# Redesigning a nanobody against the U3 small nucleolar RNA-associated protein 6 N-terminal domain

The target is the U3 small nucleolar RNA-associated protein 6 N-terminal domain-containing protein from Spiruromorpha.

Target sequence: MSEFVEEDIEGLLPVFETLKDVQLLSPTEIDAFVKRCQFFEYLLQKPRKDPSSFKGYTDYLGSIMKLVRMRRKRLNYRLREDEIEGKIIIKVANLLRQFVNDFRGGQSFGLI

Starting binder, a nanobody numbered sequentially from its first residue: EVQLVESGGGLVQAGGSLRLSCVASGIDISNRVMAWYRQPPGNERDWVATIDKYDTDYADSVKGRFTVSRDNAKNTLYLQMNSLEPEDTATYYCWDIISTIWGQGTLVTVSS

Here is the predicted structure of the unmutated complex.
């Protein structure tokens, strides 16, 4: 089960937990973040994925990154970047790699 | 139901100014995390600014030229754009991070 496709939400679970621990986002904001990621993961499991779903997901993760940055400035909290921003960046990179595999053809087909 | 309606776009000469509006319904924006994004013709959507109850943050490319504000009585988010450059040409969208609702956008064209 834990193949390339299934790693989607699992990579973000520590992010949700860390955000709760450090209170950079409110419980309502974290709940929305979780639910929206689940929605995008659902869209990406469909056969014949729509390219716009990848863009929507990466845009959303980018907006969460901007929010976190703003909250860190206000709260003067600079710890655990690898646990939050680092993992979100890894997720975005994985989404972009998956997008290339799914839509730009097989120029690196053997690497998949 | 949450709706966001952008307006105020148009044609403006380089160096000019323009103020965009985003009227919200179905939510109270006074404490919400809201954002402005823009999509240049033929390109991906780019983050412009994020605002929460206390602070705003801006993309480096617009810092010092653009200002986000809100009028809670009118439930309206604003983007004041000064010293416009041709690179600012894009469709501008407001966005509510909690509901993940996008507006339909308003086109800004900056001519040289």
């Amino acid at each position: 089960m834990s193949e390339f496709v299934e790693e989607d939400i699992e990579g973000l679970l520590p992010v949700f937990e860390t955000l709760k621990d450090v209170q950079l986002l409110s419980p309502t904001e974290i709940d929305a973040f979780v639910k929206r990621c689940q929605f995008f993961e659902y869209l990406l499991q469909k056969p014949r994925k729509d390219p716009s779903s990848f863009k929507g997901y990466t845009d959303y993760l980018g907006s969460i990154m901007k929010l976190v940055r703003m909250r860190r400035k206000r709260l003067n909290y600079r710890l655990r970047e690898d646990e939050i921003e680092g993992k979100i960046i890894i997720k975005v990179a994985n989404l972009l790699r998956q997008f290339v595999n799914d839509f730009r053809g097989g120029q690196s087909f053997g690497l998949i | 139901e949450v709706q966001l309606v952008e307006s105020g776009g148009g044609l403006v000469q380089a160096g000019g100014s323009l103020r965009l509006s985003c009227v919200a319904s179905g939510i109270d924006i006074s404490n919400r995390v809201m954002a402005w994004y823009r999509q240049p013709p033929g390109n991906e959507r780019d983050w412009v600014a994020t605002i929460d109850k206390y602070d705003t943050d801006y993309a480096d490319s617009v810092k010092g030229r653009f200002t986000v504000s809100r009028d809670n009585a009118k439930n309206t988010l604003y983007l004041q754009m000064n010293s416009l450059e041709p690179e600012d040409t894009a469709t501008y969208y407001c966005w509510d991070i909690i509901s993940t609702i996008w507006g339909q956008g308003t086109l800004v064209t900056v001519s040289s």

Nothing here was tested at the bench: the structures and the effects on binding all come from a model's predictions.

## 1. D52F

Our model estimates that D52F greatly diminishes binding. Position 52 sits in CDR2 of the binder. In the starting design, its aspartate lies against the target's M70 and forms salt bridges with the target's R71 and R74. With phenylalanine there, the model can no longer place the binder on the target with any confidence. The likely reason is charge: a phenylalanine ring cannot pair with two arginines. The starting design remains the running best, with D52 in place.

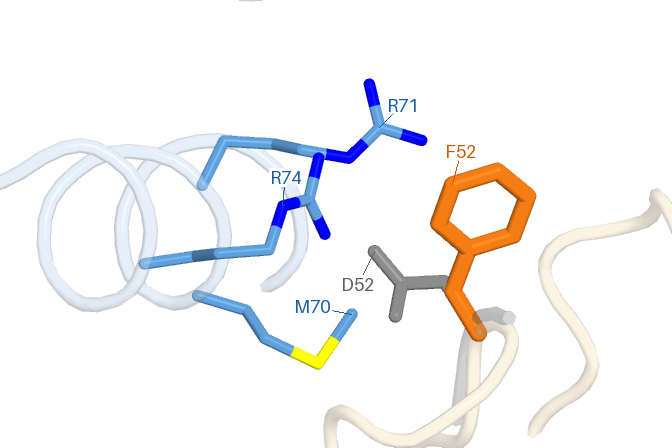
Close-up of D52F laid onto the earlier design's pose, with the old side chain in gray, the new one in orange and the target's M70, R71 and R74 in blue. Each close-up shows one of several predicted models, with close polar atoms joined by dashes; the description keeps to bonds found in a majority of the models.

## 2. T50R/D55E

What the T50R/D55E variant is predicted to do to binding, relative to the running best, is reduce it sharply. Both positions are in CDR2. Before the change, the binder's T50 touches the target's M70, and its D55 touches M70 and R74. Afterwards, neither new side chain has a contact that can be relied on, because the predicted placement itself is uncertain. D55E keeps its negative charge, whereas T50R adds a positive one near a lysine- and arginine-rich surface, which may be unwelcome. Since the two substitutions came together, the blame can't be assigned. Neither is kept.

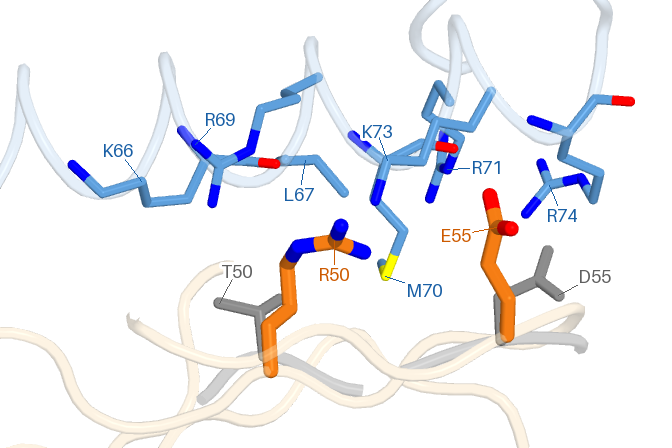
Close-up of T50R/D55E laid onto the earlier design's pose, with the target's K66, L67, R69, M70, R71, K73 and R74.

## 3. D55F

Regarding the target, the D55F variant is predicted to be a far worse binder than the running best. This substitution tests CDR2 position 55 alone. The original aspartate rests against the target's M70 and R74; with phenylalanine, the model offers no dependable arrangement of the two proteins. One plausible reason is that phenylalanine brings a greasy ring with no polar group to a strongly basic part of the target. D55 stays.

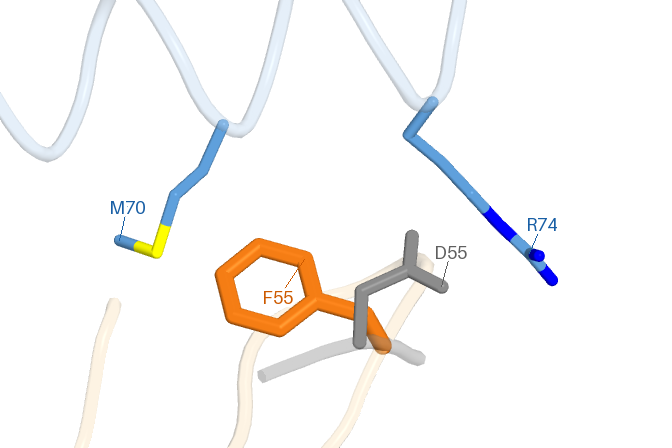
Close-up of D55F, with the target's M70 and R74.

## 4. D52L

Next to the running best, the D52L variant is predicted to bind the target much worse. This returns to the CDR2 aspartate that contacts the target's M70 and pairs with its R71 and R74. Leucine is smaller than phenylalanine and has no ring, yet the predicted complex is again too uncertain to trust. Leucine could still suit M70, but it has no charge to offer the arginines, and that is probably the greater loss. The design carried forward keeps D52.

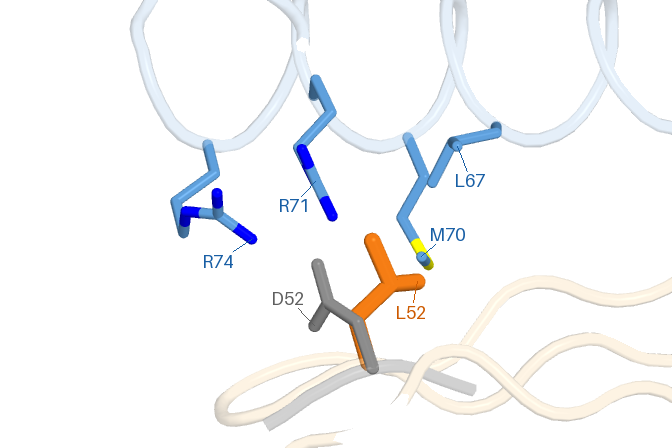
Close-up of D52L laid onto the earlier design's pose, with the target's L67, M70, R71 and R74.

## 5. Y54D

Our model estimates that Y54D boosts binding. In the starting design, this CDR2 tyrosine lies against the target's R74. Its replacement, D54, makes no lasting contact with the target at all. Nearby, the binder's D52 now also packs against the target's R71, while D55 loses its contact with M70, D57 loses its salt bridge with K73, and the binder's K53 comes close to the like-charged R74. That mixed tally does not explain the gain. An added negative charge facing a basic surface may help at a distance. Y54D is adopted, and the design carrying it is the new running best.

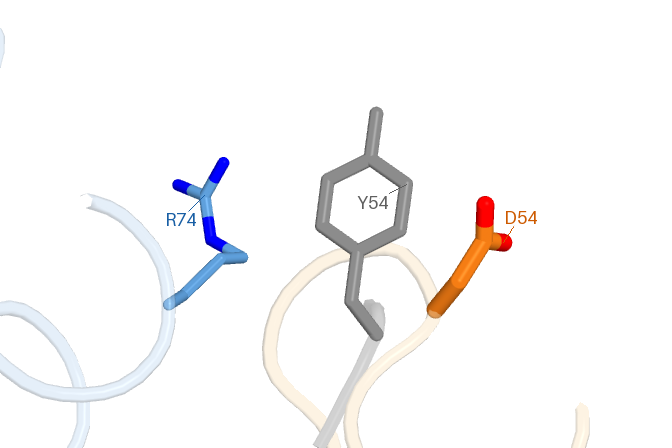
Close-up of Y54D, with the target's R74.

## 6. D52W/I98F

What the D52W/I98F variant is predicted to do to binding, relative to the running best, is reduce it severely. D52, in CDR2, packs on the target's M70, R71 and R74 and holds salt bridges with both arginines. I98, in CDR3, nestles among the target's E29, F33, I64 and L67, while its backbone hydrogen-bonds to Y60. With both residues replaced, no believable interface emerges. Tryptophan, like phenylalanine and leucine before it, lacks the charge that the arginines can pair with. The contribution of I98F can't be separated, and both substitutions are dropped.

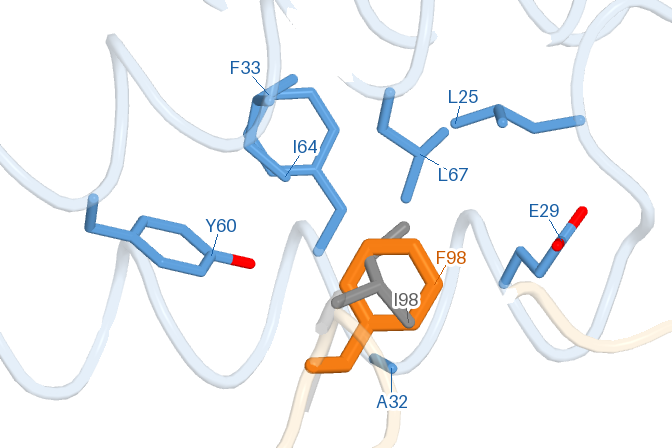
Close-up of I98F laid onto the earlier design's pose, with the target's L25, E29, A32, F33, Y60, I64 and L67.

## 7. K53G/I98L

Regarding the target, the K53G/I98L variant is predicted to be a worse binder than the running best. In CDR2, the binder's K53 lies along the target's R74 despite their like charges; G53 only grazes it. In CDR3, L98 keeps the backbone hydrogen bond to the target's Y60 and its contacts with E29 and L67, but loses F33 and I64. The likely cost is reduced packing, although the pair does not show which position matters more. Both original residues stay.

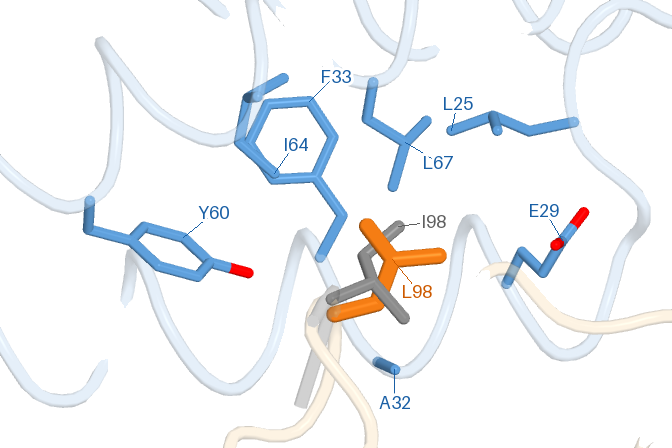
Close-up of I98L, with the target's L25, E29, A32, F33, Y60, I64 and L67.

## 8. D55Y

Next to the running best, the D55Y variant is predicted to bind the target better. At this point the binder's D55, in CDR2, touches only the target's R74. Tyrosine reaches further, packing on M70, K73 and R74. A large ring that also carries a polar hydroxyl probably suits this mix of methionine and basic side chains. The contrast with D55F is suggestive but not clean, because that substitution was made while position 54 was still tyrosine. D55Y joins Y54D in the new running best.

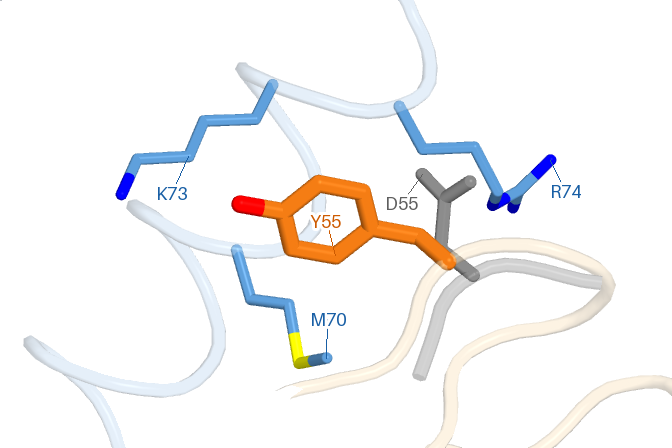
Close-up of D55Y, with the target's M70, K73 and R74.

## 9. D57E/T100D

Our model estimates that D57E/T100D boosts binding by a large margin. In CDR2, the binder's D57 had barely reached the target's M70; E57 packs on it and forms a salt bridge with K73. In CDR3, T100 had hydrogen-bonded to the target's R36 and packed on R36 and Y60; D100 keeps that packing and forms a salt bridge with R36. The binder's W95 and I98 also gain contacts, with S63 and A32 respectively. Better charge pairing is the natural explanation, but the two substitutions arrive together and their shares are unknown. Both are carried forward.

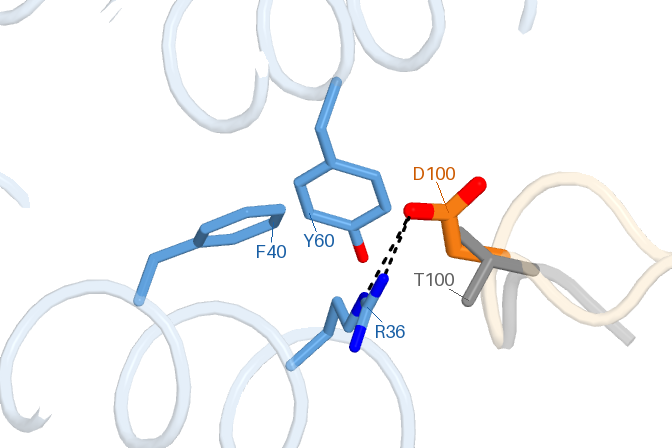
Close-up of T100D, with the target's R36, F40 and Y60.

## 10. I98W/D100M

What the I98W/D100M variant is predicted to do to binding, relative to the running best, is reduce it drastically. Both positions are in CDR3. I98 is surrounded by the target's E29, A32, F33, I64 and L67, with its backbone bonded to Y60; D100 packs on R36 and Y60 and pairs with R36. After the double change, the model cannot settle on how the partners meet. Tryptophan may be too bulky for the isoleucine's site, and methionine cannot pair with an arginine, but either could be responsible. I98 and D100 remain.

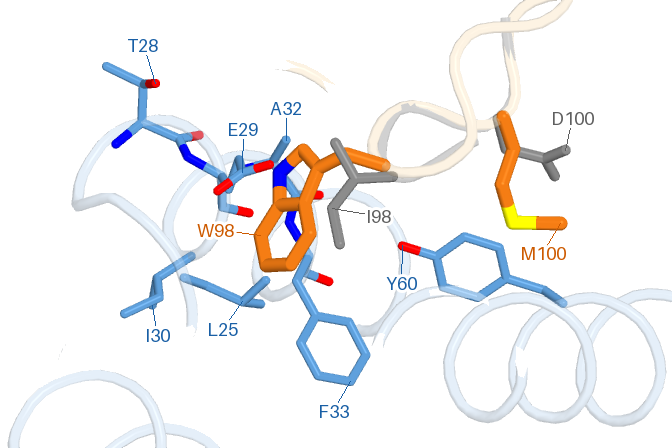
Close-up of I98W/D100M laid onto the earlier design's pose, with the target's L25, T28, E29, I30, A32, F33 and Y60.

## 11. D52I/D100Y

Regarding the target, the D52I/D100Y variant is predicted to be a far worse binder than the running best. The substitutions remove two acidic residues: D52 in CDR2, which pairs with the target's R71 and R74, and D100 in CDR3, which pairs with its R36. The complex then loses any trustworthy predicted geometry. Giving up both sets of charge pairs is a reasonable explanation, though it leaves open how much each contributes. Neither substitution is retained.

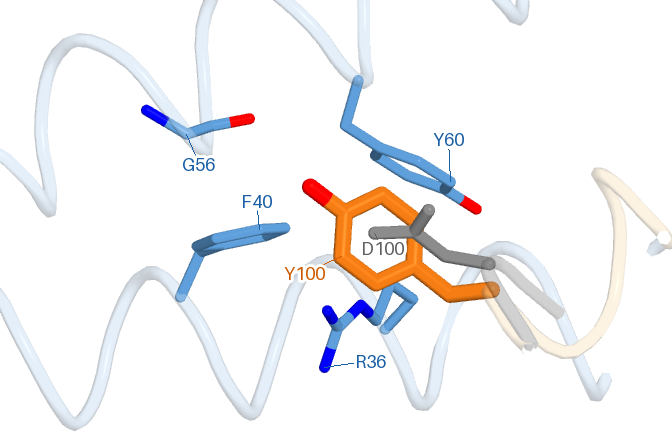
Close-up of D100Y laid onto the earlier design's pose, with the target's R36, F40, G56 and Y60.

## 12. E57A/D100Q

Next to the running best, the E57A/D100Q variant is predicted to bind the target far worse. E57, in CDR2, packs on the target's M70 and forms a salt bridge with K73, while D100, in CDR3, packs on R36 and Y60 and pairs with R36. Alanine is small and uncharged; glutamine is polar but neutral. With them in place, the predicted pose is unreliable. Loss of negative charge is again the simplest reading, but not one that singles out either position. Both acidic residues stay.

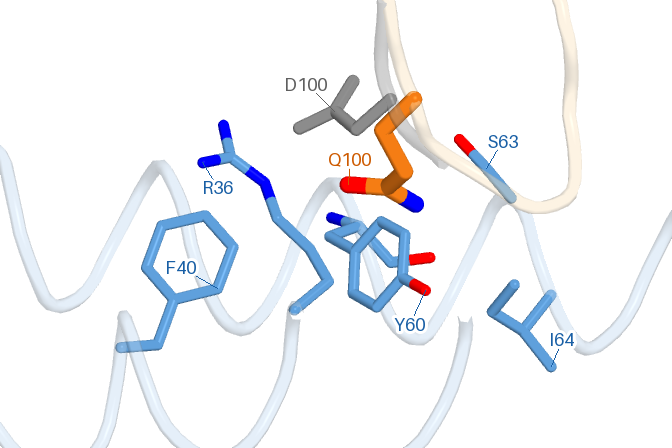
Close-up of D100Q laid onto the earlier design's pose, with the target's R36, F40, Y60, S63 and I64.

## 13. E57H

Our model estimates that E57H strongly diminishes binding. This time, CDR2 position 57 changes alone. Its glutamate rests on the target's M70 and pairs with K73, and histidine leaves the model without a firm view of the interface. Histidine, neutral or positively charged, cannot replace glutamate as a partner for a lysine. E57 is kept.

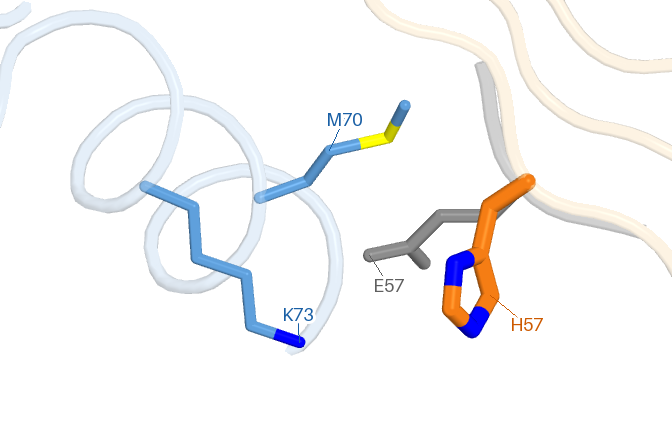
Close-up of E57H laid onto the earlier design's pose, with the target's M70 and K73.

## 14. D52Y

What the D52Y variant is predicted to do to binding, relative to the running best, is reduce it greatly. The binder's D52, in CDR2, still packs on the target's M70, R71 and R74 and pairs with both arginines. Tyrosine has a polar hydroxyl, yet the complex can no longer be modelled with confidence. Polarity alone is probably no substitute for a full negative charge here. D52 stays.

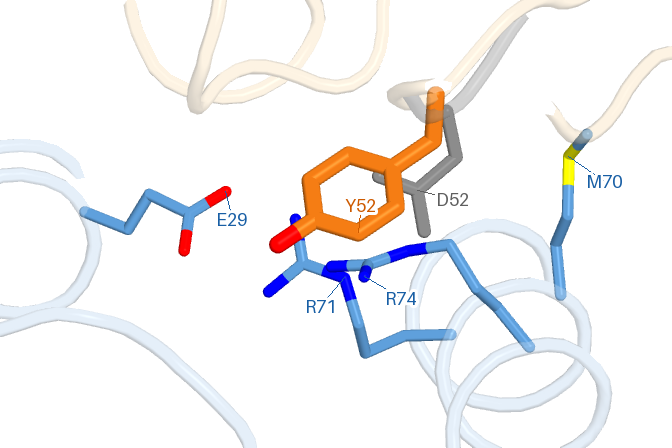
Close-up of D52Y laid onto the earlier design's pose, with the target's E29, M70, R71 and R74.

## 15. S99R

Regarding the target, the S99R variant is predicted to be a worse binder than the running best. In CDR3, S99 lightly brushes the target's A32 and R36; R99 packs on A32. The framework's W47 also gains the target's K66. Against that, the backbone hydrogen bond from the binder's N31 to the target's R71 disappears, as do the contacts of D52 with R74 and of I97 with S63. A long, charged side chain probably gains little from a small alanine. S99 remains.

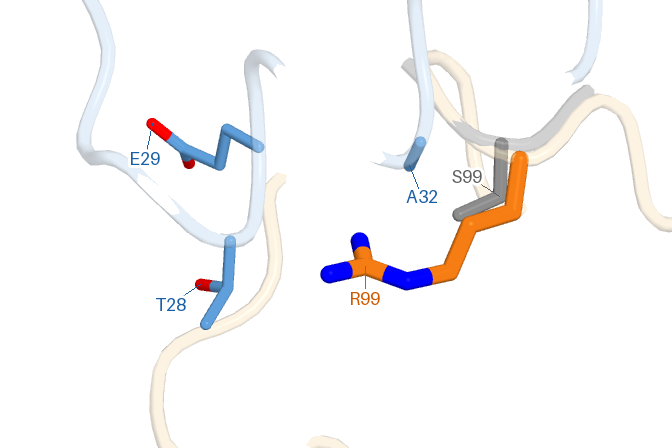
Close-up of S99R, with the target's T28, E29 and A32.

## 16. N31R/V33Y

Next to the running best, the N31R/V33Y variant is predicted to bind the target worse. Both residues belong to CDR1. The backbone of N31 hydrogen-bonds to the target's R71; R31 loses that bond and merely skims E29. Y33 keeps V33's contact with L67 and adds M70, so the larger side chain does gain surface. A second arginine near the target's R71 may be unfavorable, but the joint change leaves this unproven. N31 and V33 are retained.

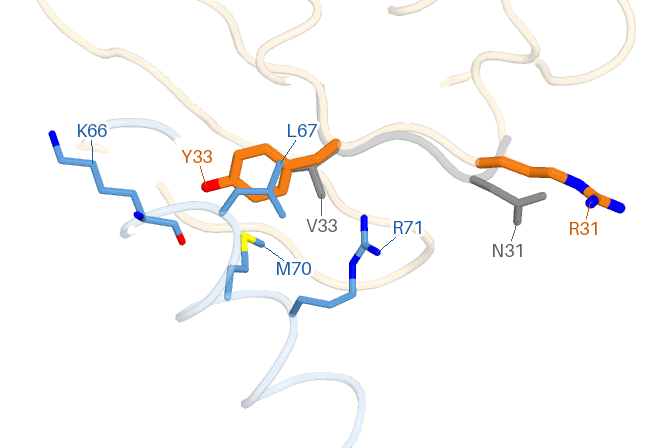
Close-up of N31R/V33Y, with the target's K66, L67, M70 and R71.

## 17. R32K/K53T

Our model estimates that R32K/K53T diminishes binding. In CDR1, R32 has only fleeting contact with the target's T28 and E29, and K32 has none that lasts. In CDR2, K53 packs along the target's R74, which T53 scarcely reaches. The N31 backbone bond to R71 is lost too, along with D52's packing on R71 and R74. Removing the like charge at position 53 brings no visible benefit, perhaps because the shorter side chain gives up packing. Both substitutions are set aside.

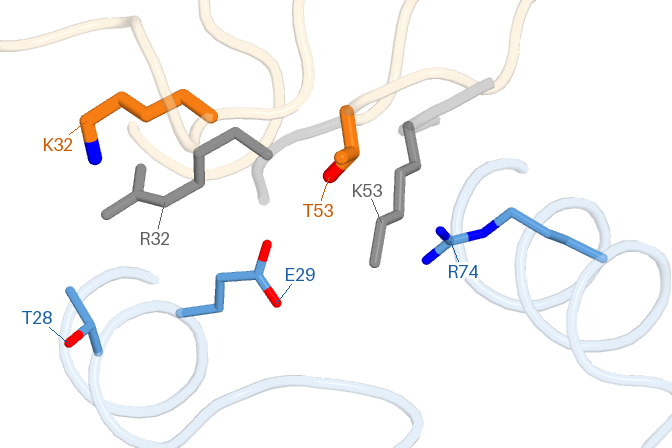
Close-up of R32K/K53T, with the target's T28, E29 and R74.

## 18. Y55A

What the Y55A variant is predicted to do to binding, relative to the running best, is reduce it heavily. Y55, in CDR2, packs on the target's M70, K73 and R74; A55 has only a faint touch on R74. The binder's N31 loses its backbone bond to R71, and both D52 and K53 lose their packing on R74. The likely cause is the missing ring, which alanine is too small to replace. Y55 stays.

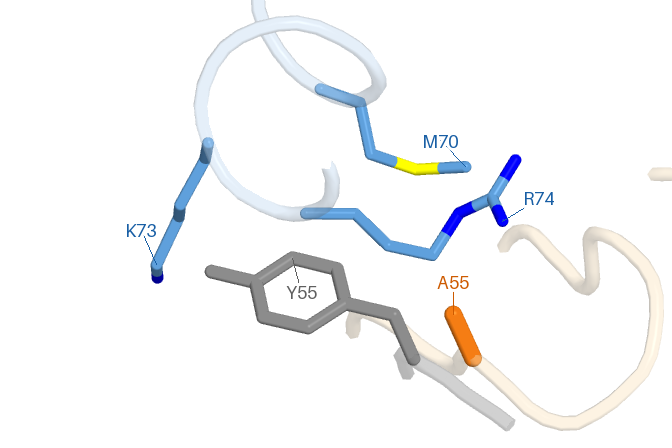
Close-up of Y55A, with the target's M70, K73 and R74.

## 19. I97L

Regarding the target, the I97L variant is predicted to be a far worse binder than the running best. Leucine at this CDR3 position touches the same target residues as isoleucine, S63 and L67. The losses appear elsewhere: N31's backbone bond to R71, and D52's packing on R71 and R74. The contacts at position 97 therefore don't explain the size of the drop. I97 is kept.

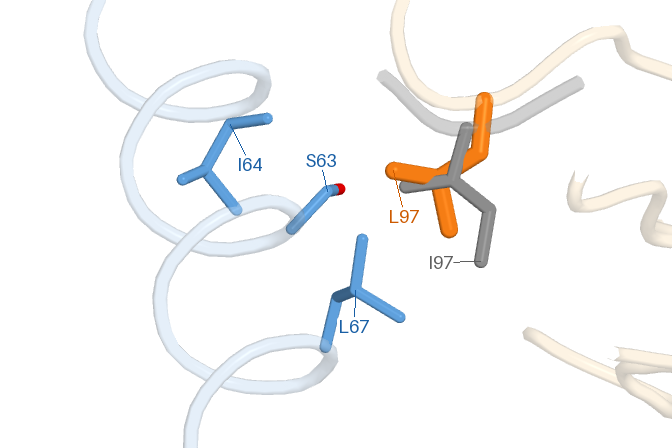
Close-up of I97L, with the target's S63, I64 and L67.

## The best design

The overall best is the design reached at step 9, which combines Y54D, D55Y, D57E and T100D. It is predicted to bind far better than the starting nanobody, and its modelled interface is confident.

Final binder sequence: EVQLVESGGGLVQAGGSLRLSCVASGIDISNRVMAWYRQPPGNERDWVATIDKDYTEYADSVKGRFTVSRDNAKNTLYLQMNSLEPEDTATYYCWDIISDIWGQGTLVTVSS

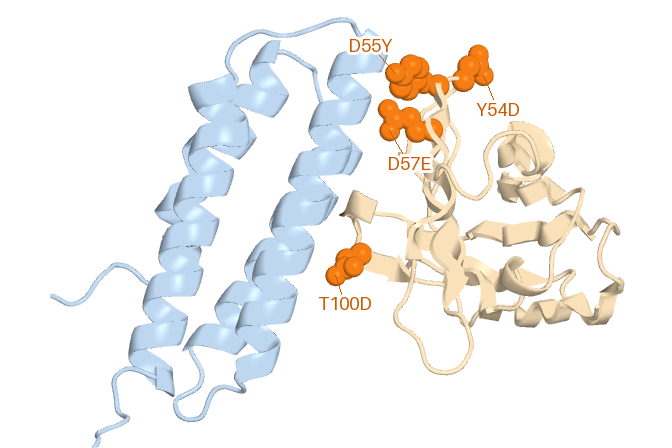
The whole final complex, with the target in pale blue, the binder in pale orange and the side chains that differ from the start as orange spheres.

## What this target wants from a binder

The predictions favor a binder that sets acidic side chains against the target's basic residues and fits compact hydrophobic ones between its helices.

The clearest case is position 52. Aspartate pairs with the target's R71 and R74, and phenylalanine, leucine and tyrosine each fail there when tried alone. Position 57 favors glutamate, which reaches M70 and K73; histidine alone is far worse. At position 100, aspartate facing R36 looks favorable, but every change there came with another, so its own share is uncertain. Aspartate at 54 helps without a lasting contact.

Position 55 wants a large ring with some polarity: tyrosine covers M70, K73 and R74, and alanine loses most of that. Phenylalanine failed too, though in an earlier background.

In CDR3, isoleucine is favored at 97, where even leucine is costly for reasons the contacts don't reveal. Isoleucine also seems right at 98, between E29, A32, F33, I64 and L67, although its replacements were never tested alone. Around these, V33 against L67, T50 against M70 and W95 against S63 complete the interface, and N31 contributes through its backbone.

The things to avoid are neutral side chains at 52, loss of the acid at 57, and a small residue at 55. Extra positive charge is a more tentative warning: S99R is worse alone, while T50R and N31R were tested only in pairs. Nor should K53 be trimmed merely because it sits near R74, since both variants that shortened it were worse, each alongside a second change.